The target is a TnsA-like endonuclease subunit of a heteromeric transposase from Streptomyces, or possibly one domain of it.

Target sequence: MSSQPVRGFTWRTQLKHRPGLEFLVSTGRKHGFESLEERAALLVLDFMTVIEVLPQPFALSFEHVDGHAGHTPDFLAVMGDGAHWLLDIRPAGLIGEMDAVKFAASREVAAACGWRYSVITGWRPHVLSGLDALSAQRRPLTDQLGCQPALLAAAADGPVAFGELVHATRLPAVGRAHAIHLLWHRRLGFDLSHPLGDSSLVWLAGWTELR

The site combines β-strands with neighbouring helices and loops, and offers hydrophobic patches bordered by arginines. The binder is a nanobody.

Starting sequence: AVQLQASGGGFVQPGGSLRLSCAASGFTLSDYSIGWFRQAPGKEREFVSAIMPFGGFTYYADSVKGRFTISRDNSKNTVYLQMNSLRAEDTATYYCARSEYFNFLGYLPESYYDVWGQGTQVTVSS

A model of the two together, with the target as the first chain:
Amino acid sequence: MSSQPVRGFTWRTQLKHRPGLEFLVSTGRKHGFESLEERAALLVLDFMTVIEVLPQPFALSFEHVDGHAGHTPDFLAVMGDGAHWLLDIRPAGLIGEMDAVKFAASREVAAACGWRYSVITGWRPHVLSGLDALSAQRRPLTDQLGCQPALLAAAADGPVAFGELVHATRLPAVGRAHAIHLLWHRRLGFDLSHPLGDSSLVWLAGWTELR
Amino acid sequence: AVQLQASGGGFVQPGGSLRLSCAASGFTLSDYSIGWFRQAPGKEREFVSAIMPFGGFTYYADSVKGRFTISRDNSKNTVYLQMNSLRAEDTATYYCARSEYFNFLGYLPESYYDVWGQGTQVTVSS
Repeated sequence: MSSQPVRGFTWRTQLKHRPGLEFLVSTGRKHGFESLEERAALLVLDFMTVIEVLPQPFALSFEHVDGHAGHTPDFLAVMGDGAHWLLDIRPAGLIGEMDAVKFAASREVAAACGWRYSVITGWRPHVLSGLDALSAQRRPLTDQLGCQPALLAAAADGPVAFGELVHATRLPAVGRAHAIHLLWHRRLGFDLSHPLGDSSLVWLAGWTELR
Repeated sequence: AVQLQASGGGFVQPGGSLRLSCAASGFTLSDYSIGWFRQAPGKEREFVSAIMPFGGFTYYADSVKGRFTISRDNSKNTVYLQMNSLRAEDTATYYCARSEYFNFLGYLPESYYDVWGQGTQVTVSS
């Protein structure tokens, strides 16, 4: 694996074929993706309340010790704290020697631009399924029944089972939709590493210093 | 030089608390995944907890969930592991490590961590 610095950078704005579009509530816009892994990354970024996302923002051409190479980073994201993140997505089992060269080039470009850089190697399968299910309620909801204040109040004294929380509302079917909305927007918290069910503990955001 | 320095280990009685620190030098800690691992005598090293480079997401081994909390202080370039309700089974040498990769809310194999701190001993005994 090469450890030498990458030299001779050039880069250009690149228009790329996009097999799909994903709407992100956090940005209010549709963003392109070229694979299921990229769609998963967009869903995660929306959950993290990303401010801006540019898929395939540019193409790099560079020289390295073994010749000429190119690379298009997968996303440039601006997060809520103002940080710019250049992101590459590569499943852990597929990372080879040329990938390390490309990642080094991306990290060098990010450093030169004052951006952060990371390589995402995957997601836990339950996390993606859970986030996808929560995403059904990510858009703004009209709360004529006052479900959201009731849910927040029911969680105020500490962790409570999700099923109990929902049944503290006047109409549990409607309350469930609002509880999922609050989980998506992180007004309520739960353990994302396990599937959400009626027995899952849910807590008011800010109570998370214990978990 | 790129380094991690783990500290804060010690002797504690069961039910007690201890806070470990992992200070980074030579790199910006918040750009990387930082993991805590532990190894008891005669046993294989095992994952304890990790904090992701963005989003503030954390991951815990099932054996420590609810008792341990990982956190990061960017101004001090340091990651902490707050260990509460300690048990004899938590006795081990604790190591911190960094990775340029992350698996969102999932286990990142130990082989993807490239910089390892010196261990700090935690002993939980009556």

All structures and outcomes here are computed, and none has been tested in the laboratory. Numbering runs sequentially along each chain, without an antibody scheme.

Initially, the binder's CDR3 loop pairs its backbone with target Val119, Thr121 and Gly122. CDR2 covers target Met48, Met79 and Trp85, while CDR1 meets target Arg107 and Arg116. Each mutant is made from and compared with the reference, meaning the best design so far. Substitutions are always in the binder.

## Mutant 1

Q: What does Gly55→Asp + Phe102→Tyr do in CDR2 and CDR3?

A: Predicted affinity decreases, so the start remains the reference. Gly55 grazes target Met48, and Phe102 rests on target Ser118 and Ile120. The mutant cannot be placed reliably, so its contacts are unknown. Added polarity may suit these largely hydrophobic neighbours poorly.

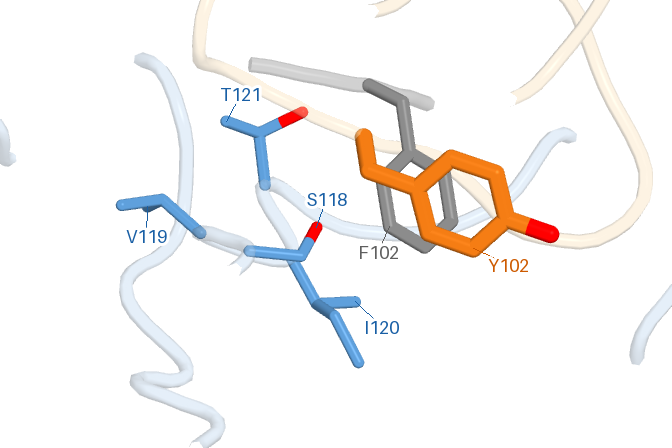
Phe102→Tyr, with the old side chain gray, the new one orange, and target Ser118 to Thr121 blue. Dashes in these pictures mark polar contacts in a single prediction; the text goes by what most predictions agree on, which may be fewer bonds.

## Mutant 2

Q: How does Tyr32→Trp + Tyr112→Phe fare in CDR1 and CDR3?

A: Predicted binding is stronger, and this becomes the reference. Trp32 keeps the contact with target Arg107, offering it a broader ring. Phe112 still touches target Ala92 and Ile95 but loses the hydrogen bond to the Ala92 backbone. Elsewhere, binder Glu100 gains a backbone hydrogen bond to target Ser118, and binder Tyr59 loses its bond to target Arg124. Either substitution could be responsible.

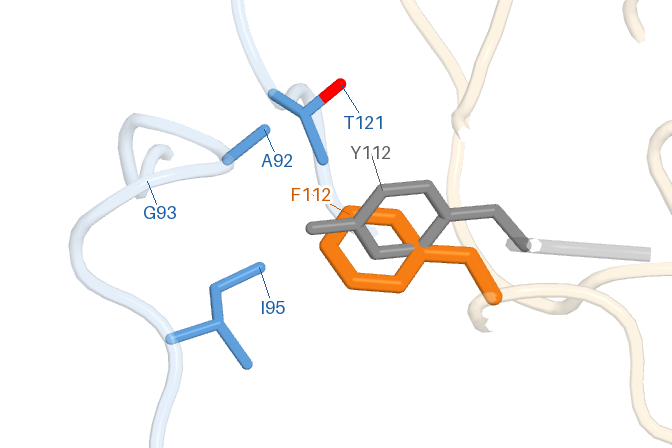
Tyr112→Phe beside target Ala92, Ile95 and Thr121.

## Mutant 3

Q: What follows from Gly55→Leu + Phe102→Met?

A: The pair is predicted to be tolerated, with little change, and the reference stays. Leu55 reaches target Met48 and Met79, although binder Phe54 loses Met48. Met102 gives up packing against target Ser118 but retains Ile120 and the backbone hydrogen bonds. Gains and losses may cancel.

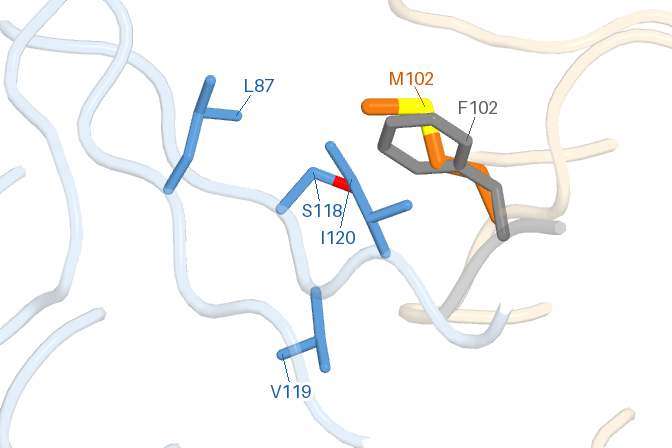
Phe102→Met near target Leu87, Ser118 and Ile120.

## Mutant 4

Q: What happens with Glu100→Asp + Phe102→Thr, both in CDR3?

A: Predicted affinity is about the same, and neither is kept. The shorter Asp100 still forms a salt bridge with target Arg107. Thr102 hydrogen-bonds to target Ser118 while preserving the Ile120 contact and backbone pairing, which suggests that a ring is dispensable here.

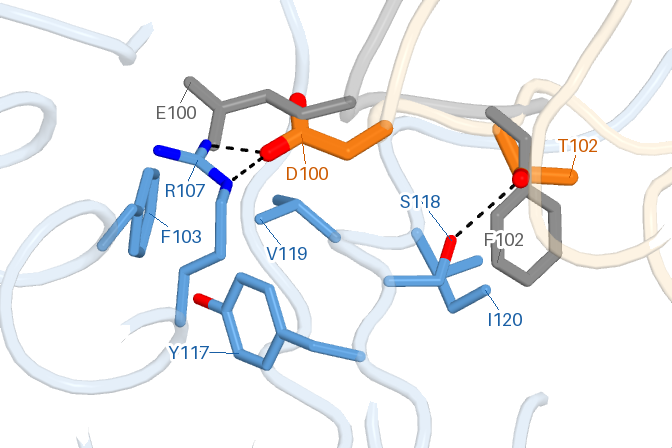
Glu100→Asp + Phe102→Thr with target Arg107, Ser118 and Ile120.

## Mutant 5

Q: What is the effect of Phe54→Leu + Leu105→Gly in CDR2 and CDR3?

A: The modelled interface improves, giving a new reference. Leu54 loses target Leu45 but keeps Met48, Met79, Trp85 and Leu87. Gly105 gives up most of leucine's contact with target Val127 and Leu192. Meanwhile, binder Phe104 gains target Phe47 and Leu131, and binder Asn103 hydrogen-bonds to target Thr121. The smaller residues may let their neighbours settle closer.

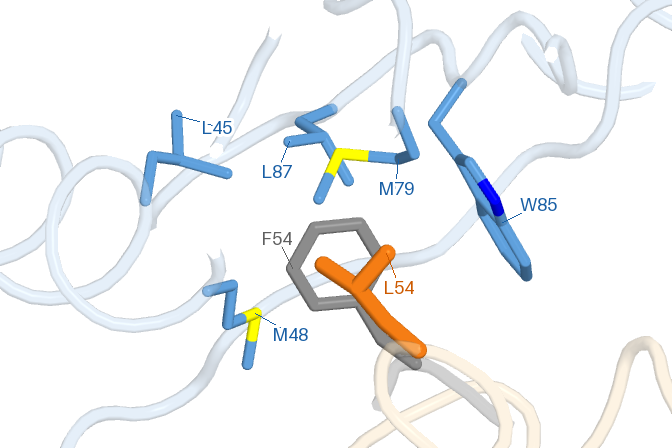
Phe54→Leu among target Leu45, Met48, Met79 and Trp85.

## Mutant 6

Q: How does CDR3 respond to Phe104→Tyr + Leu108→Ile?

A: Predicted binding is much weaker, and the reference stands. Phe104 fills a hydrophobic target pocket formed by Val44, Phe47, Met48, Trp123, Val127, Leu131 and Leu192. Tyr104 packs only against target Ile120 and Trp123, perhaps because its hydroxyl is costly to bury. Ile108 also loses leucine's contact with target Thr121.

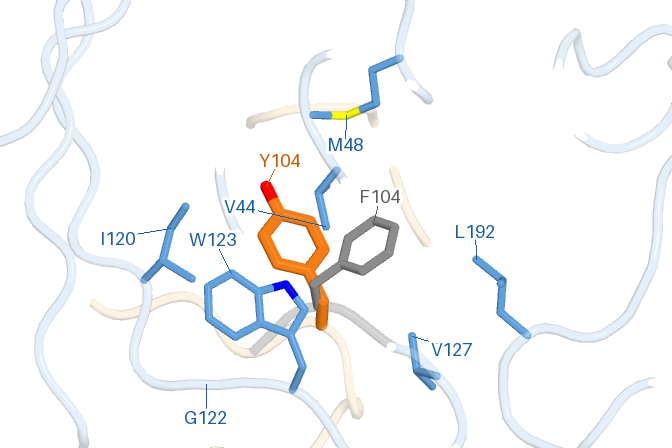
Phe104→Tyr with target Val44, Ile120, Trp123 and Val127.

## Mutant 7

Q: What comes of Phe57→Met + Tyr101→Phe in CDR2 and CDR3?

A: The pair is expected to reduce affinity greatly and is dropped. Met57 still touches target Phe47 and Met48, and Phe101 still touches target Ile95, Phe103, Val119 and Thr121. Binder Glu100 loses its backbone bond to target Val119, but the contacts hardly explain so large a decline.

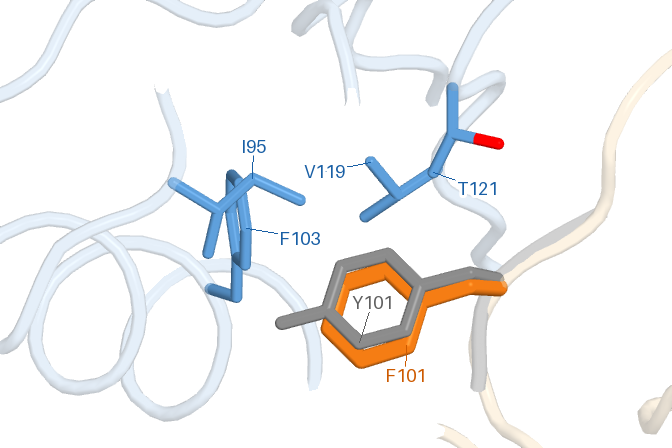
Tyr101→Phe beside target Ile95, Phe103 and Val119.

## Mutant 8

Q: Where does Leu54→Asp + Phe104→Gln lead?

A: Predicted affinity decreases sharply, leaving the reference in place. No dependable binding position emerges. Leu54 covers the patch around target Met79 and Trp85, and Phe104 fills the pocket, so polar replacements probably sacrifice hydrophobic packing at one or both.

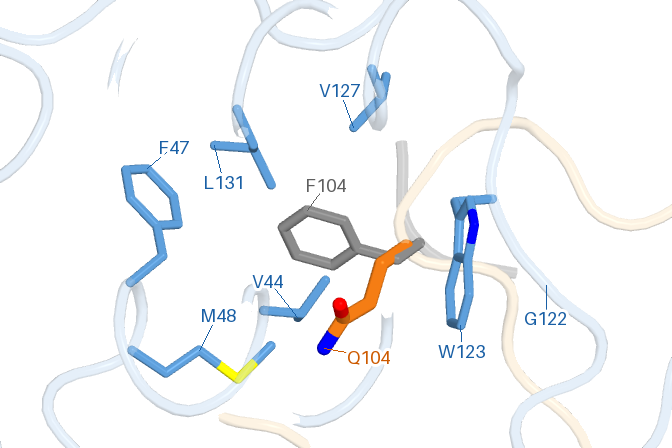
Phe104→Gln laid onto the earlier design's pose, near target Val44, Phe47 and Trp123.

## Mutant 9

Q: What does Tyr101→Arg + Gly105→Trp do in CDR3?

A: It is predicted to be very damaging and is set aside. Tyr101 lies against target Ile95 and Phe103, while Gly105 only brushes target Arg124 and Val127. The mutant's placement is uncertain, so added charge and bulk are only possible explanations.

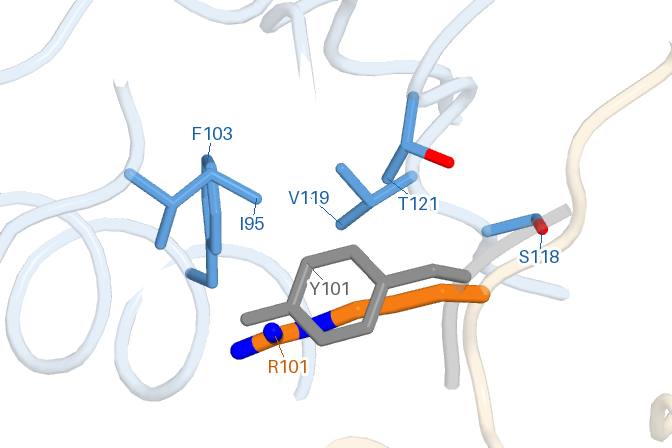
Tyr101→Arg with target Ile95, Phe103 and Val119.

## Mutant 10

Q: How does Tyr101→Phe + Asn103→Leu compare in the same loop?

A: Predicted binding is essentially unchanged, so the reference stays. Phe101 keeps tyrosine's partners. Leu103 trades hydrogen bonds to target Thr121 and Gly122 for packing against Gly122 and Trp123. This hints that Met57 is the problem in mutant 7, although Leu103 could be masking a cost of Phe101.

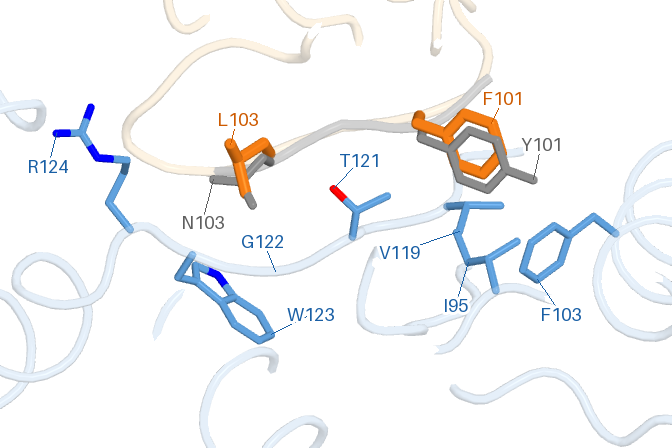
Tyr101→Phe + Asn103→Leu near target Ile95, Thr121 and Trp123.

## Mutant 11

Q: What results from Phe57→Trp + Tyr101→Lys?

A: The modelled interface deteriorates, and neither is kept. Trp57 retains target Phe47 but exchanges Met48 for Val127 and Leu192. Lys101 touches the same largely nonpolar patch as tyrosine, where its charge may be unwelcome. Binder framework residue Lys65 also loses its salt bridge to target Asp191 and approaches the like-charged Arg124.

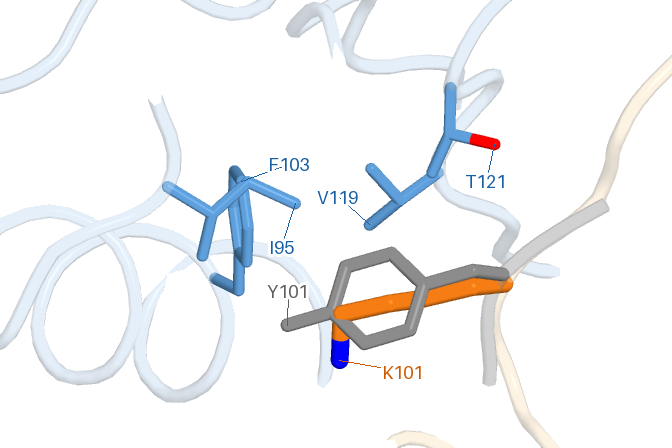
Tyr101→Lys beside target Ile95, Phe103 and Thr121.

## Mutant 12

Q: What about Asp31→Pro + Phe104→Tyr in CDR1 and CDR3?

A: Predicted binding is far weaker, and the reference holds. There is no trustworthy pose to inspect, but proline cannot make Asp31's salt bridge with target Arg116. Tyr104 again accompanies a large loss, suggesting that the pocket disfavors a hydroxyl, though neither mutant isolates it.

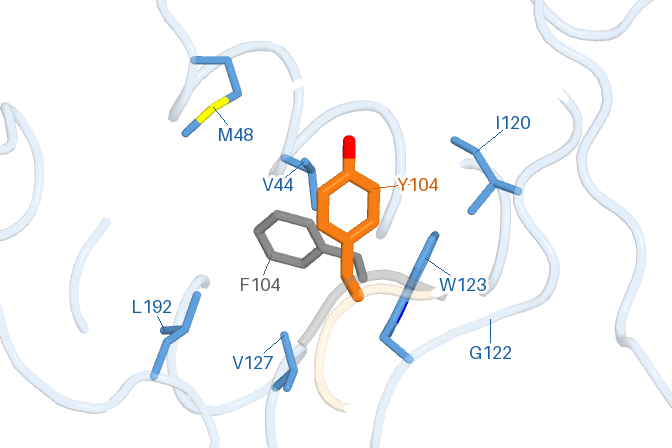
Phe104→Tyr near target Val44, Met48 and Trp123.

## Mutant 13

Q: How does Pro53→Gln + Glu100→Leu fare in CDR2 and CDR3?

A: Predicted affinity increases, and this becomes the reference. Gln53 keeps proline's contact with target Trp85, and its amide adds hydrogen bonds to target Ser118 and the Tyr117 backbone. Leu100 forfeits the salt bridge to target Arg107 but packs against Val119, retaining their backbone bond. Together these gains seem to outweigh the losses, which include binder Leu54's contact with target Leu87 and binder Phe104's with target Met48.

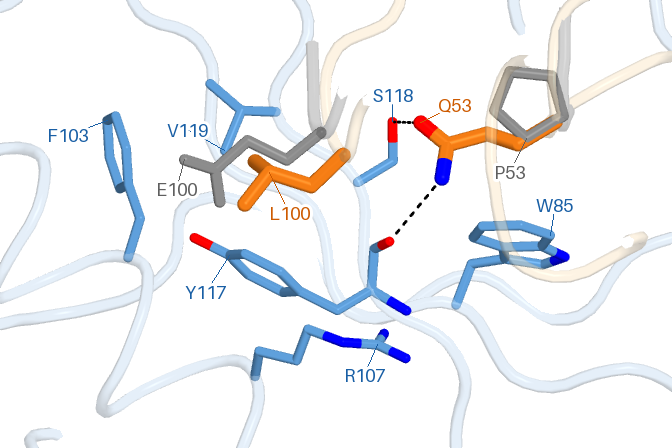
Pro53→Gln + Glu100→Leu with target Trp85, Arg107, Ser118 and Val119.

## Mutant 14

Q: What happens with Gln53→Ala + Tyr101→Phe?

A: The modelled interface deteriorates severely, so the reference stays. Ala53 has no lasting target contact, and the binder shifts. Phe101 leaves the patch around target Ile95 for the pocket that binder Phe104 occupies in the reference, while binder Trp32 loses target Arg107. Given mutant 10, losing glutamine's hydrogen bonds is the likelier cause.

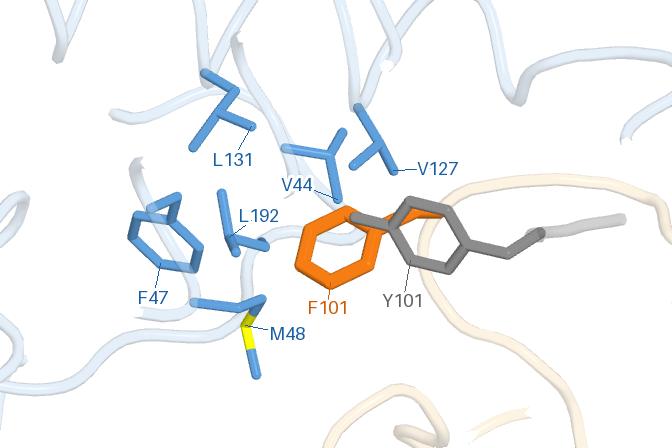
Tyr101→Phe, with the old binder laid onto the new pose, near target Val44, Phe47 and Leu131.

## Mutant 15

Q: What is the effect of Phe102→Leu + Asn103→Arg?

A: The pair is expected to reduce affinity and is not kept. Leu102 preserves the backbone pairing and contact with target Ile120 but loses Met48. Arg103 rests against target Trp123 without asparagine's hydrogen bonds. Binder Phe104 loses target Leu131 and Leu192, suggesting a looser fit in the pocket.

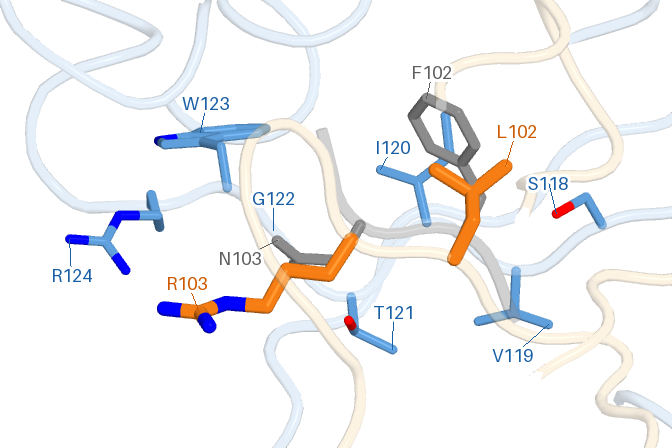
Phe102→Leu + Asn103→Arg along target Ser118 to Arg124.

## Mutant 16

Q: What follows from Gly56→Trp + Phe102→Asn in CDR2 and CDR3?

A: Predicted affinity decreases steeply, and the reference stands. Gly56 has no stable target contact, and Trp56 merely skims target Met48. Asn102 bonds to target Ser118 and still pairs with Val119, but loses Met48, Ile120 and Thr121. The binder shifts, and its Asn103 loses its hydrogen bonds. Either bulk at 56 or lost packing at 102 could be responsible.

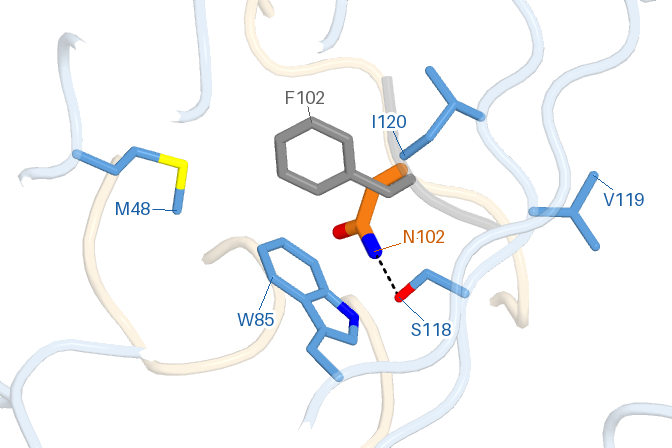
Phe102→Asn near target Met48, Ser118 and Ile120.

## What the predictions favor

Mutant 13 is the best design overall, with far stronger predicted binding than the start. It carries Tyr32→Trp + Pro53→Gln + Phe54→Leu + Glu100→Leu + Leu105→Gly + Tyr112→Phe.

Final sequence: AVQLQASGGGFVQPGGSLRLSCAASGFTLSDWSIGWFRQAPGKEREFVSAIMQLGGFTYYADSVKGRFTISRDNSKNTVYLQMNSLRAEDTATYYCARSLYFNFGGYLPESFYDVWGQGTQVTVSS

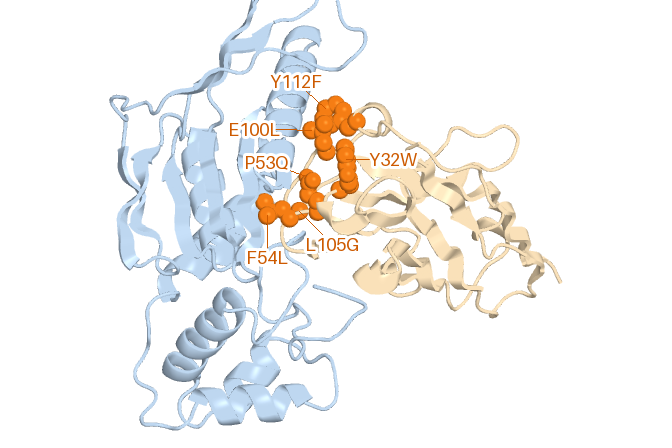
The final complex, with the target pale blue, the binder pale orange, and side chains that differ from the start as orange spheres.

Because substitutions come in pairs, preferences at single positions are inferences. The predictions favor a CDR3 whose backbone pairs with target Val119, Thr121, Gly122 and Arg124. Along it, binder Phe104 fills the hydrophobic pocket, an aromatic ring at 101 joins Phe112 against target Ile95, and Asn103 supplies hydrogen bonds, though leucine appears tolerated there. Binder position 102 accepts phenylalanine, methionine or threonine against target Ile120. Position 100 can be hydrophobic, and 105 can be as small as glycine.

In CDR2, the favored residues are a hydrogen-bonding Gln53 and hydrophobic Leu54 and Phe57 around target Met48. At the edges, binder Asp31, Trp32 and Lys65 meet target Arg116, Arg107 and Asp191, respectively.

The predictions argue against polar groups at binder position 104, positive charge at 101 or 103, aspartate at 54 or 55, tryptophan at 56, 57 or 105, and changes that pull CDR3 out of its backbone pairing.